Researcher: The target is a DUF2835 family protein from Gammaproteobacteria.

Target sequence: MKKSVKVWRTNPTVNNNKVYYFQLSVSYTECEALYQPSLKNVIMTADSGHRVQIPTSRLRPFVTSLGLKGYFRLTISPQNKILLFERLH

Starting binder: SYLYIPISGNFTMVITPKNEAEVEAILKMYSGSISAKERAEIKKKLLAGLAEEDEEEDGAREVTPEEEKEISVKKNN

Predicted structure:
Amino acid sequence: MKKSVKVWRTNPTVNNNKVYYFQLSVSYTECEALYQPSLKNVIMTADSGHRVQIPTSRLRPFVTSLGLKGYFRLTISPQNKILLFERLH
Amino acid sequence: SYLYIPISGNFTMVITPKNEAEVEAILKMYSGSISAKERAEIKKKLLAGLAEEDEEEDGAREVTPEEEKEISVKKNN
């Protein structure tokens, strides 16, 4: 009775997540568009060549006086939920 | 329907107006870049595609080339 229960020992970061990398270089002037009320998403090209749509709200925290620049990693769940979006450099 | 505005080869803005006022604001912003015929076609598509997009939790997904070709800004010859 109940020896068929499996103990799940998973690395918390390994759940068939998808990972994408982006080199971004958007001027400060062009970043002003990220605050337009009708602009809710952007599409970016990953290093893999995939076109990935993400919400503008995820980009705004990384905007500085130098614009939106850097190398970024996006981790999403199999259900397309954003688990992590982070600047690596 | 969505309006796709490429900023660079790696960065495209996806504009989703919620009402006619936002459609007009977008068209005014780009009026110098499109012909009157293109403007009318874009306006018709944007107004027809006005859907209540609730501001839901964020998510990210891959977009196919076919999805990206719904509306673009281009010159008319």

Modeller: All structures and binding outcomes here come from computed predictions, not measurements.

Researcher: What does the binder mutation D58G do in the first trial?

Modeller: It gives a predicted gain and becomes the template, the design that further mutations build on. Loop residue Asp58 forms a salt bridge with target Arg58, whereas glycine only grazes target Pro55 and Ile82. Binder Ile26 picks up target Gln36, but the local contacts don't explain the gain.

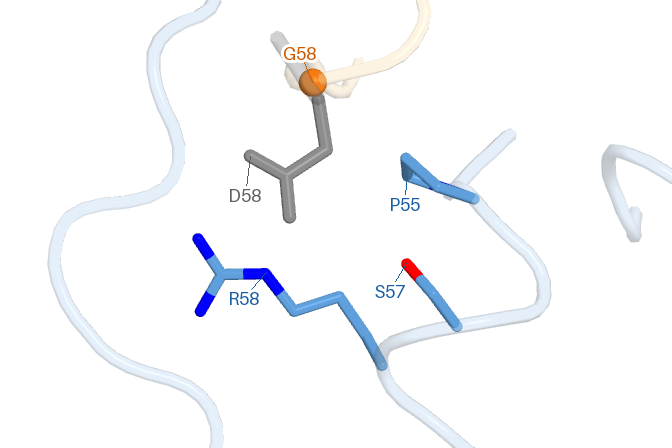
D58G with target Pro55, Ser57 and Arg58; close-ups show the old side chain gray, the new one orange and target residues blue. Dashes in these pictures mark polar contacts in a single prediction; some don't hold up in repeat predictions, and the text doesn't count them.

Researcher: And E53N, also in a loop?

Modeller: The modelled interaction gets weaker, so Glu53 stays. Neither side chain holds a lasting target contact. Binder Ile26 and Met29 lose their packing against target Gln36 and Ala33, respectively, suggesting an indirect effect.

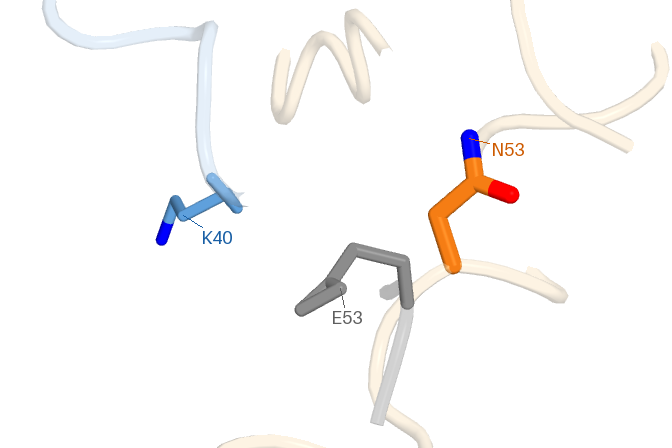
E53N with target Lys40.

Researcher: How does A25E fare in the first helix?

Modeller: It is predicted to be deleterious and is dropped. Ala25 brushes target Gln36; the larger, charged glutamate finds no steady partner. Binder Ile15, Ile26 and Met29 lose contact with target Leu39, Gln36 and Ala33, respectively, perhaps because the helix sits differently.

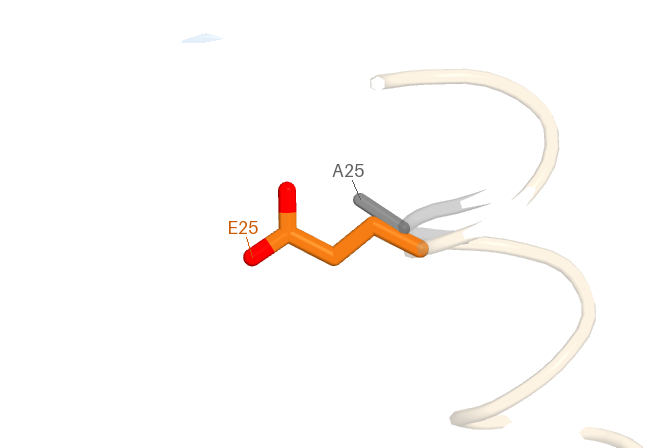
A25E, with the old binder overlaid on the new pose and no target residue near enough to draw.

Researcher: What about I7N/E56S/E62Y/E68A?

Modeller: That is a large predicted loss. In the template, which stays, Ile7 lies against target Glu30, Glu62 hydrogen-bonds to target Tyr20, and Glu68 pairs with target Arg51; Glu56 has no stable partner. The variant cannot be placed reliably, so its contacts are unknown and no single mutation takes the blame.

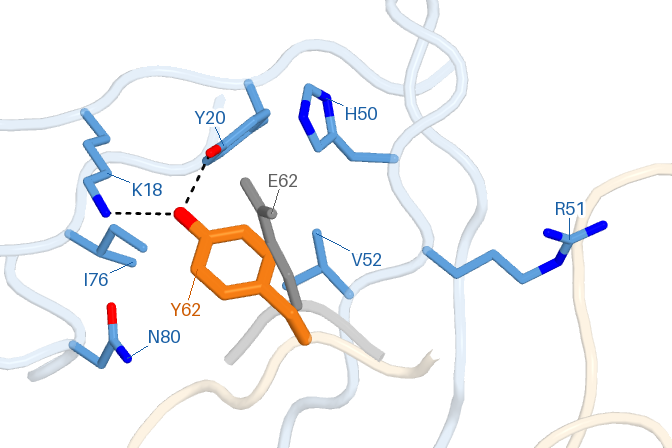
E62Y with target Lys18, Tyr20, His50, Arg51, Val52, Ile76 and Asn80.

Researcher: What does E56F do alone?

Modeller: It makes a poorer predicted binder and is discarded. Neither residue at this loop position engages the target steadily. The cost may lie elsewhere, as binder Phe11 trades target Leu68 for Leu34, while binder Ile15 and Glu22 lose target Leu39 and Ser38.

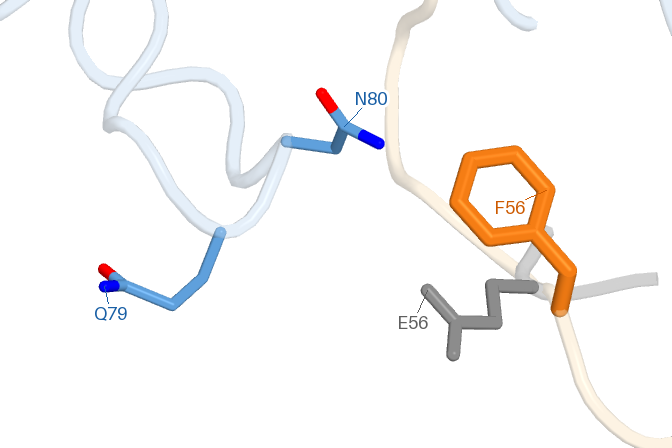
E56F with target Gln79 and Asn80.

Researcher: How does the trial of V14N/T16Q/K18Q/E62Y go?

Modeller: The variant is predicted to bind more weakly, so the template stands. In the second strand, polar Asn14 hydrogen-bonds to target Gln53 but gives up valine's packing against target Val42 and Ile43. Gln16 keeps the backbone bond to target Ser38, Gln18 removes a like charge near target Lys40, and Tyr62 adds target Val52. Lost hydrophobic packing, along with lost first-helix contacts, may outweigh those additions.

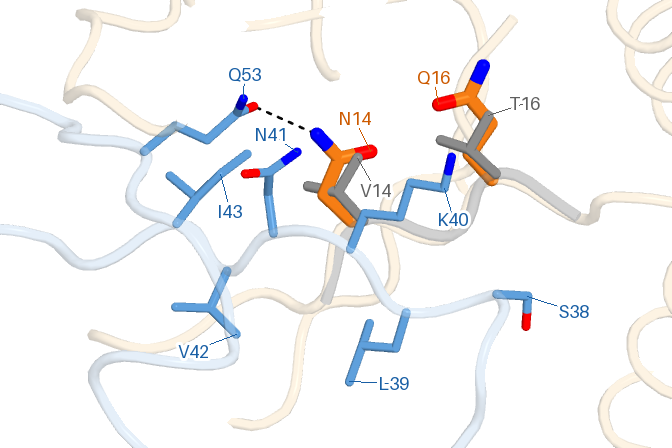
V14N/T16Q with target Ser38, Leu39, Lys40, Asn41, Val42, Ile43 and Gln53.

Researcher: And I26M, in the first helix?

Modeller: A predicted loss, so Ile26 remains. The branched isoleucine rests against target Gln36, while the more flexible methionine makes no persistent contact, which may account for the result.

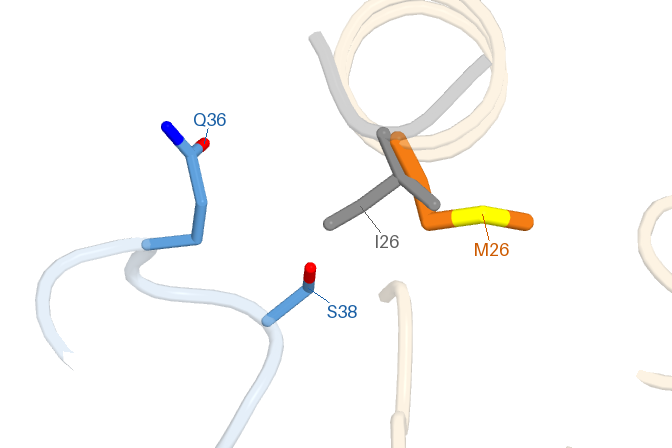
I26M with target Gln36 and Ser38.

Researcher: What happens with I15F, in the second strand?

Modeller: The modelled interaction gets stronger, and Phe15 joins the template. Isoleucine contacts target Leu39; the aromatic ring spans both Ser38 and Leu39, plausibly covering that loop better. Binder Asn10 gains a hydrogen bond to target Gln23's backbone and binder Val63 meets target Arg51, though binder Ile26 leaves target Gln36.

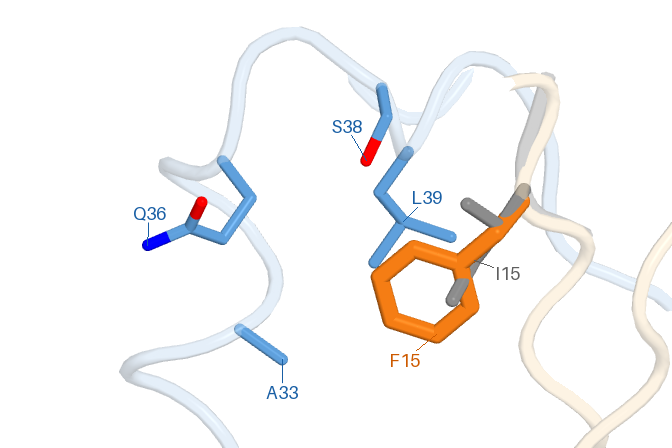
I15F with target Ala33, Gln36, Ser38 and Leu39.

Researcher: What comes of G9P/N10T/K44A/E56D?

Modeller: The set is predicted to be neutral and is not kept. In the loop, Pro9 skims target Thr45 and Arg51 as glycine does. Thr10 retains the backbone bond to target Thr45 but loses the bond to Gln23, while binder Ile7 gains target Val26. Binder positions 44 and 56 still lack steady contacts.

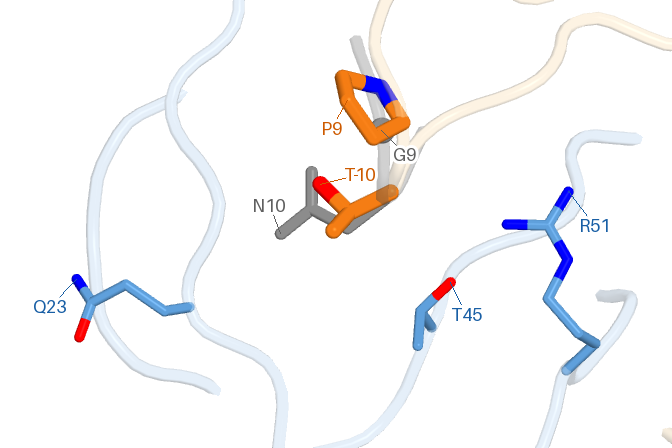
G9P/N10T with target Gln23, Thr45 and Arg51.

Researcher: And F11S/V14H/G59L/R61Y?

Modeller: This is a far poorer predicted binder, with no dependable placement, and is rejected. The template's Phe11 sits among target Leu24, Val26, Val42, Met44, Leu59 and Leu68, a hydrophobic pocket that small, polar serine probably suits badly. However, Val14 in the same strand and Gly59 and Arg61 in the third also change, so the cause is not isolated.

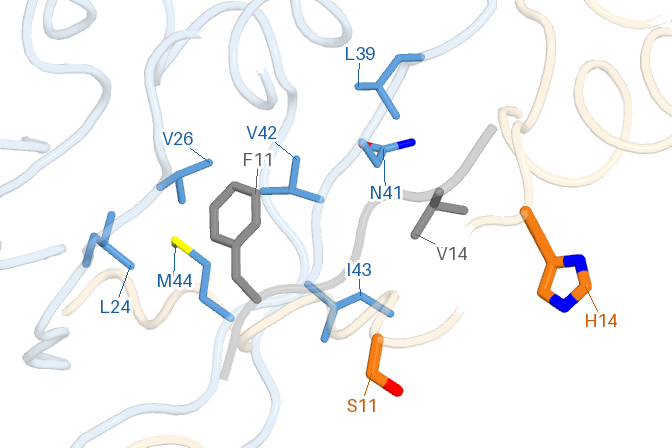
F11S/V14H overlaid on the earlier design's pose, with target Leu24, Val26, Leu39, Asn41, Val42, Ile43 and Met44.

Researcher: How does V14I compare with the template?

Modeller: Predicted binding is about the same, so Val14 stays. Isoleucine preserves the backbone bond to target Asn41 and the packing against Asn41, Val42 and Ile43, and also reaches Gln53. Either branched hydrophobic residue seems to suit this strand.

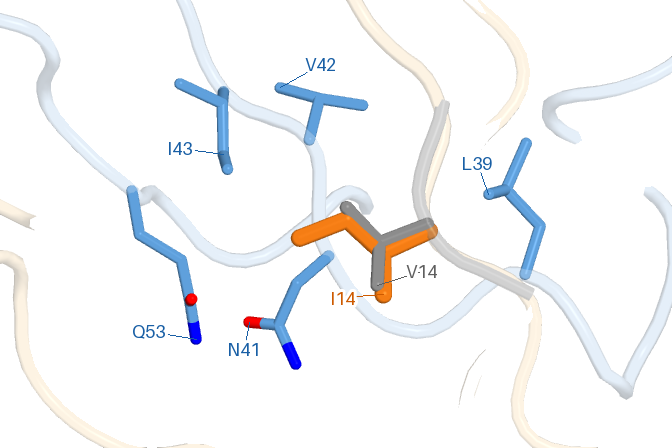
V14I with target Leu39, Asn41, Val42, Ile43 and Gln53.

Researcher: What about F15Y/T16E/E22Q/G58D?

Modeller: The modelled interaction is essentially unchanged, and the template is retained. Tyr15 covers target Ser38 and Leu39 as phenylalanine does, and Glu16 and Gln22 preserve their predecessors' contacts with that serine. The restored Asp58 finds no steady partner here.

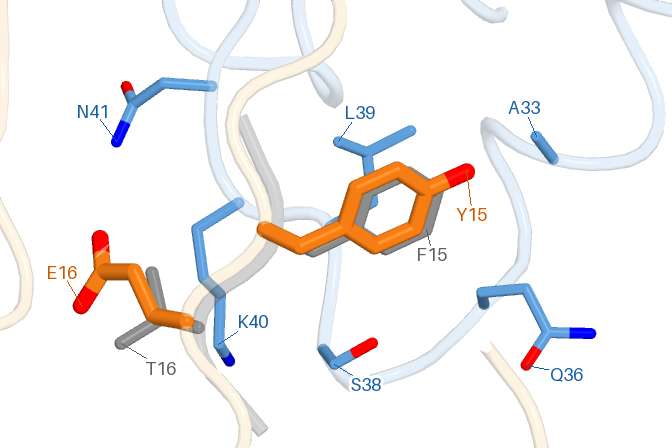
F15Y/T16E with target Ala33, Gln36, Ser38, Leu39, Lys40 and Asn41.

Researcher: And E68H, in the third helix?

Modeller: It is predicted to be neutral and is not adopted. Glu68 lies against target Ile43 and forms a salt bridge with Arg51, which histidine merely grazes. Binder Thr12 also loses its bond to that arginine, while binder Met13 gains target Leu34. These polar contacts appear dispensable, or are compensated.

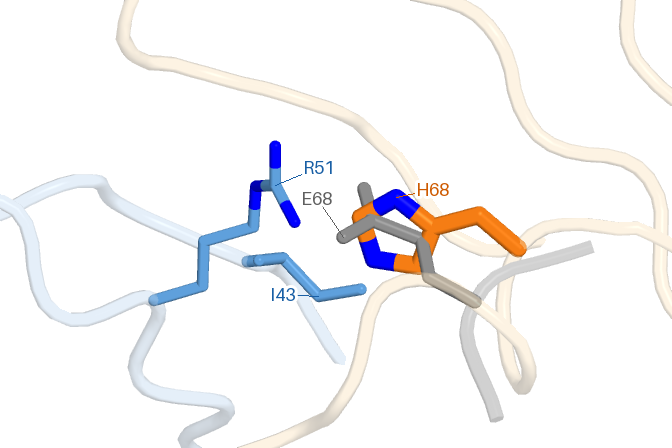
E68H with target Ile43 and Arg51.

Researcher: What does F15K/G59W/A60R/E62L do?

Modeller: It is predicted to bind far more weakly and is set aside, with no trustworthy complex to inspect. It removes Phe15's ring and the Glu62 side chain beside target Tyr20. It also enlarges Gly59 and Ala60, where the third strand runs against target Asn80 and Ile82, so crowding is one possible cause.

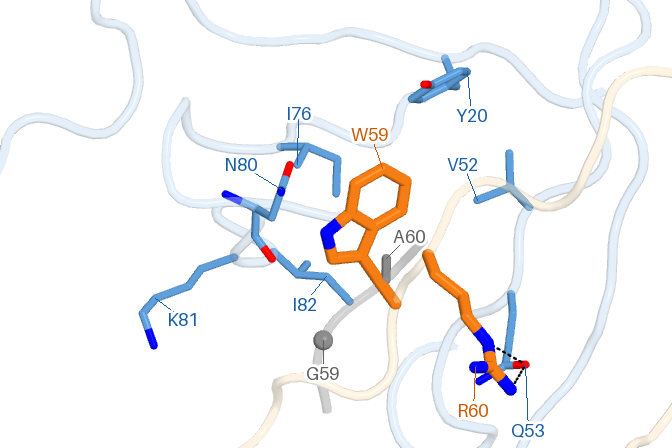
G59W/A60R with target Tyr20, Val52, Gln53, Ile76, Asn80, Lys81 and Ile82.

Researcher: How about T12M/P17Q/G59Y/A60S?

Modeller: The predicted loss is large, and the template holds. There, Thr12 hydrogen-bonds to target Ile43 and Arg51, Pro17 brushes target Ser38, and Gly59 and Ala60 lie by target Asn80 and Ile82. The variant's position is too uncertain to show which change matters.

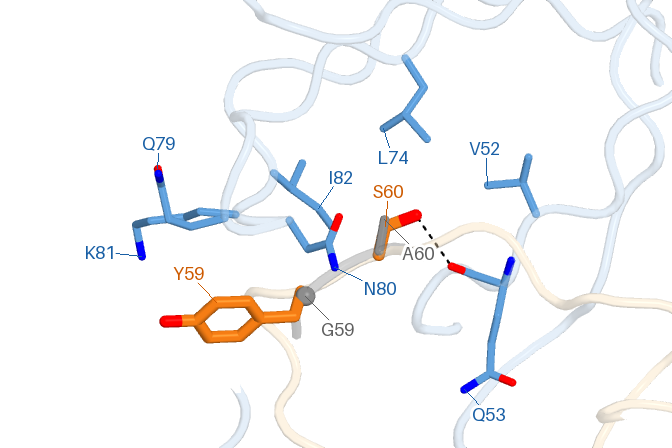
G59Y/A60S with target Val52, Gln53, Leu74, Gln79, Asn80, Lys81 and Ile82.

Researcher: And T12M by itself?

Modeller: Predicted binding hardly changes, so Thr12 remains. Methionine loses the hydrogen bond to target Arg51 but keeps the backbone pairing with Ile43. The previous trial's loss therefore probably involves its other mutations.

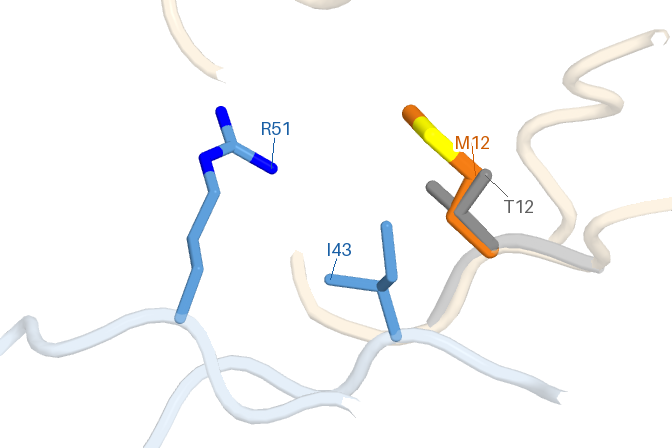
T12M with target Ile43 and Arg51.

Researcher: What happens with S31A/K44A/G58D/G59E?

Modeller: It is predicted to bind more tightly and becomes the template. Where the glycines only skim the surface, Asp58 makes a salt bridge with target Arg58 and a backbone bond with Ile82, while Glu59 rests against target Asn80 and pairs with Lys81. Helical binder positions 31 and 44 have no steady contacts before or after. Charge matching plausibly helps, although no mutation is isolated and earlier trials show no benefit from Asp58.

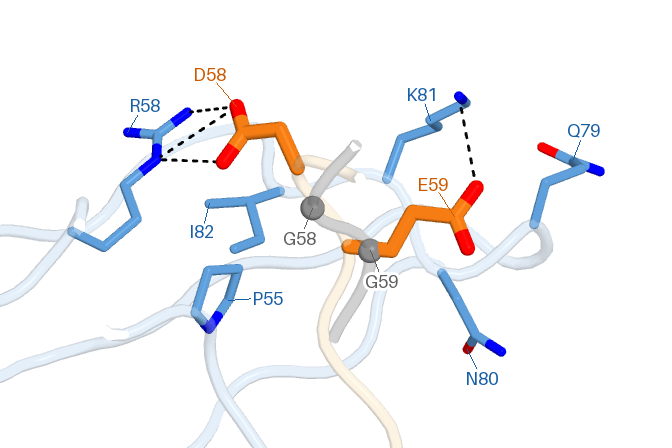
G58D/G59E with target Pro55, Arg58, Gln79, Asn80, Lys81 and Ile82.

Researcher: And N10S/P17A/K18T/I26Q?

Modeller: That set is predicted to be strongly deleterious and is dropped. The template's Asn10 hydrogen-bonds to target Gln23 and Thr45, its Pro17 and Ile26 lightly touch target Ser38, and its Lys18 sits near target Lys40. Without a reliable arrangement for the variant, the cause remains unresolved.

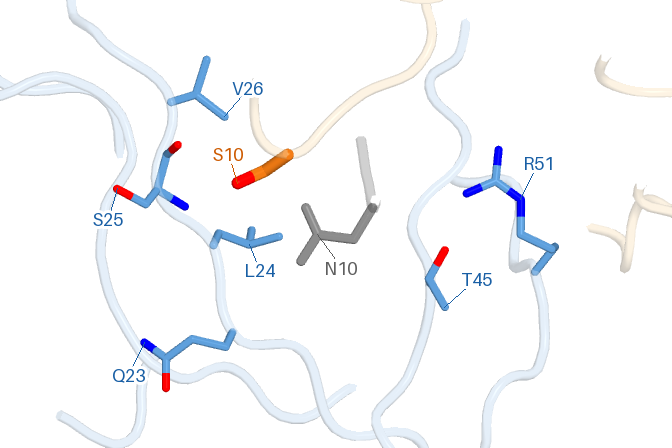
N10S overlaid on the earlier design's pose, with target Gln23, Leu24, Ser25, Val26, Thr45 and Arg51.

Researcher: Which design is best overall?

Modeller: The one carrying I15F/S31A/K44A/G59E, with Asp58 restored. It is a far better predicted binder than the start, with a confidently modelled interface.

Final sequence: SYLYIPISGNFTMVFTPKNEAEVEAILKMYAGSISAKERAEIKAKLLAGLAEEDEEEDEAREVTPEEEKEISVKKNN

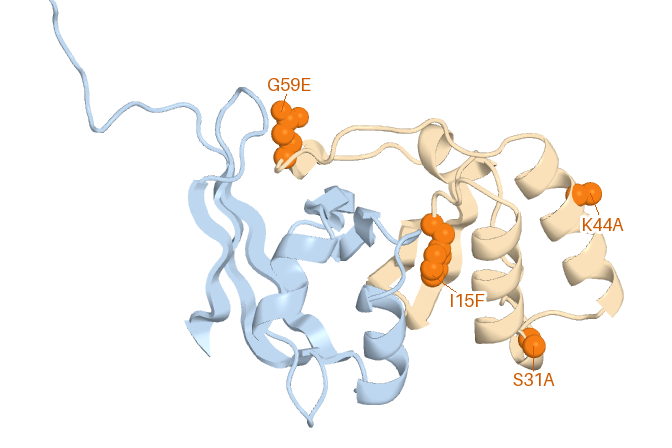
The whole final complex, with the target pale blue, the binder pale orange and side chains that differ from the start as orange spheres.

Researcher: What does this target want from a binder?

Modeller: The predictions favor backbone pairing along two stretches: binder residues 10 to 16 with target Ser38 to Thr45, and binder residues 58 to 63 with target Arg51, Gln53, Asn80 and Ile82.

On the first stretch, they favor Phe11 in the hydrophobic pocket, valine or isoleucine at 14, and an aromatic ring at 15 over target Ser38 and Leu39. On the second, they favor Asp58 and Glu59 together, facing target Arg58 and Lys81, followed by a small Ala60, with Glu62 beside target Tyr20. Side-chain bonds from binder positions 12 and 68 to target Arg51 look optional.

They disfavor glutamate at binder position 25, methionine at 26, asparagine at 53 and phenylalanine at 56, so even residues without steady contacts can matter. A polar residue at 11, bulky hydrophobic or aromatic residues at 59 and replacements for Ala60 also look risky, though that evidence comes only from combined mutations.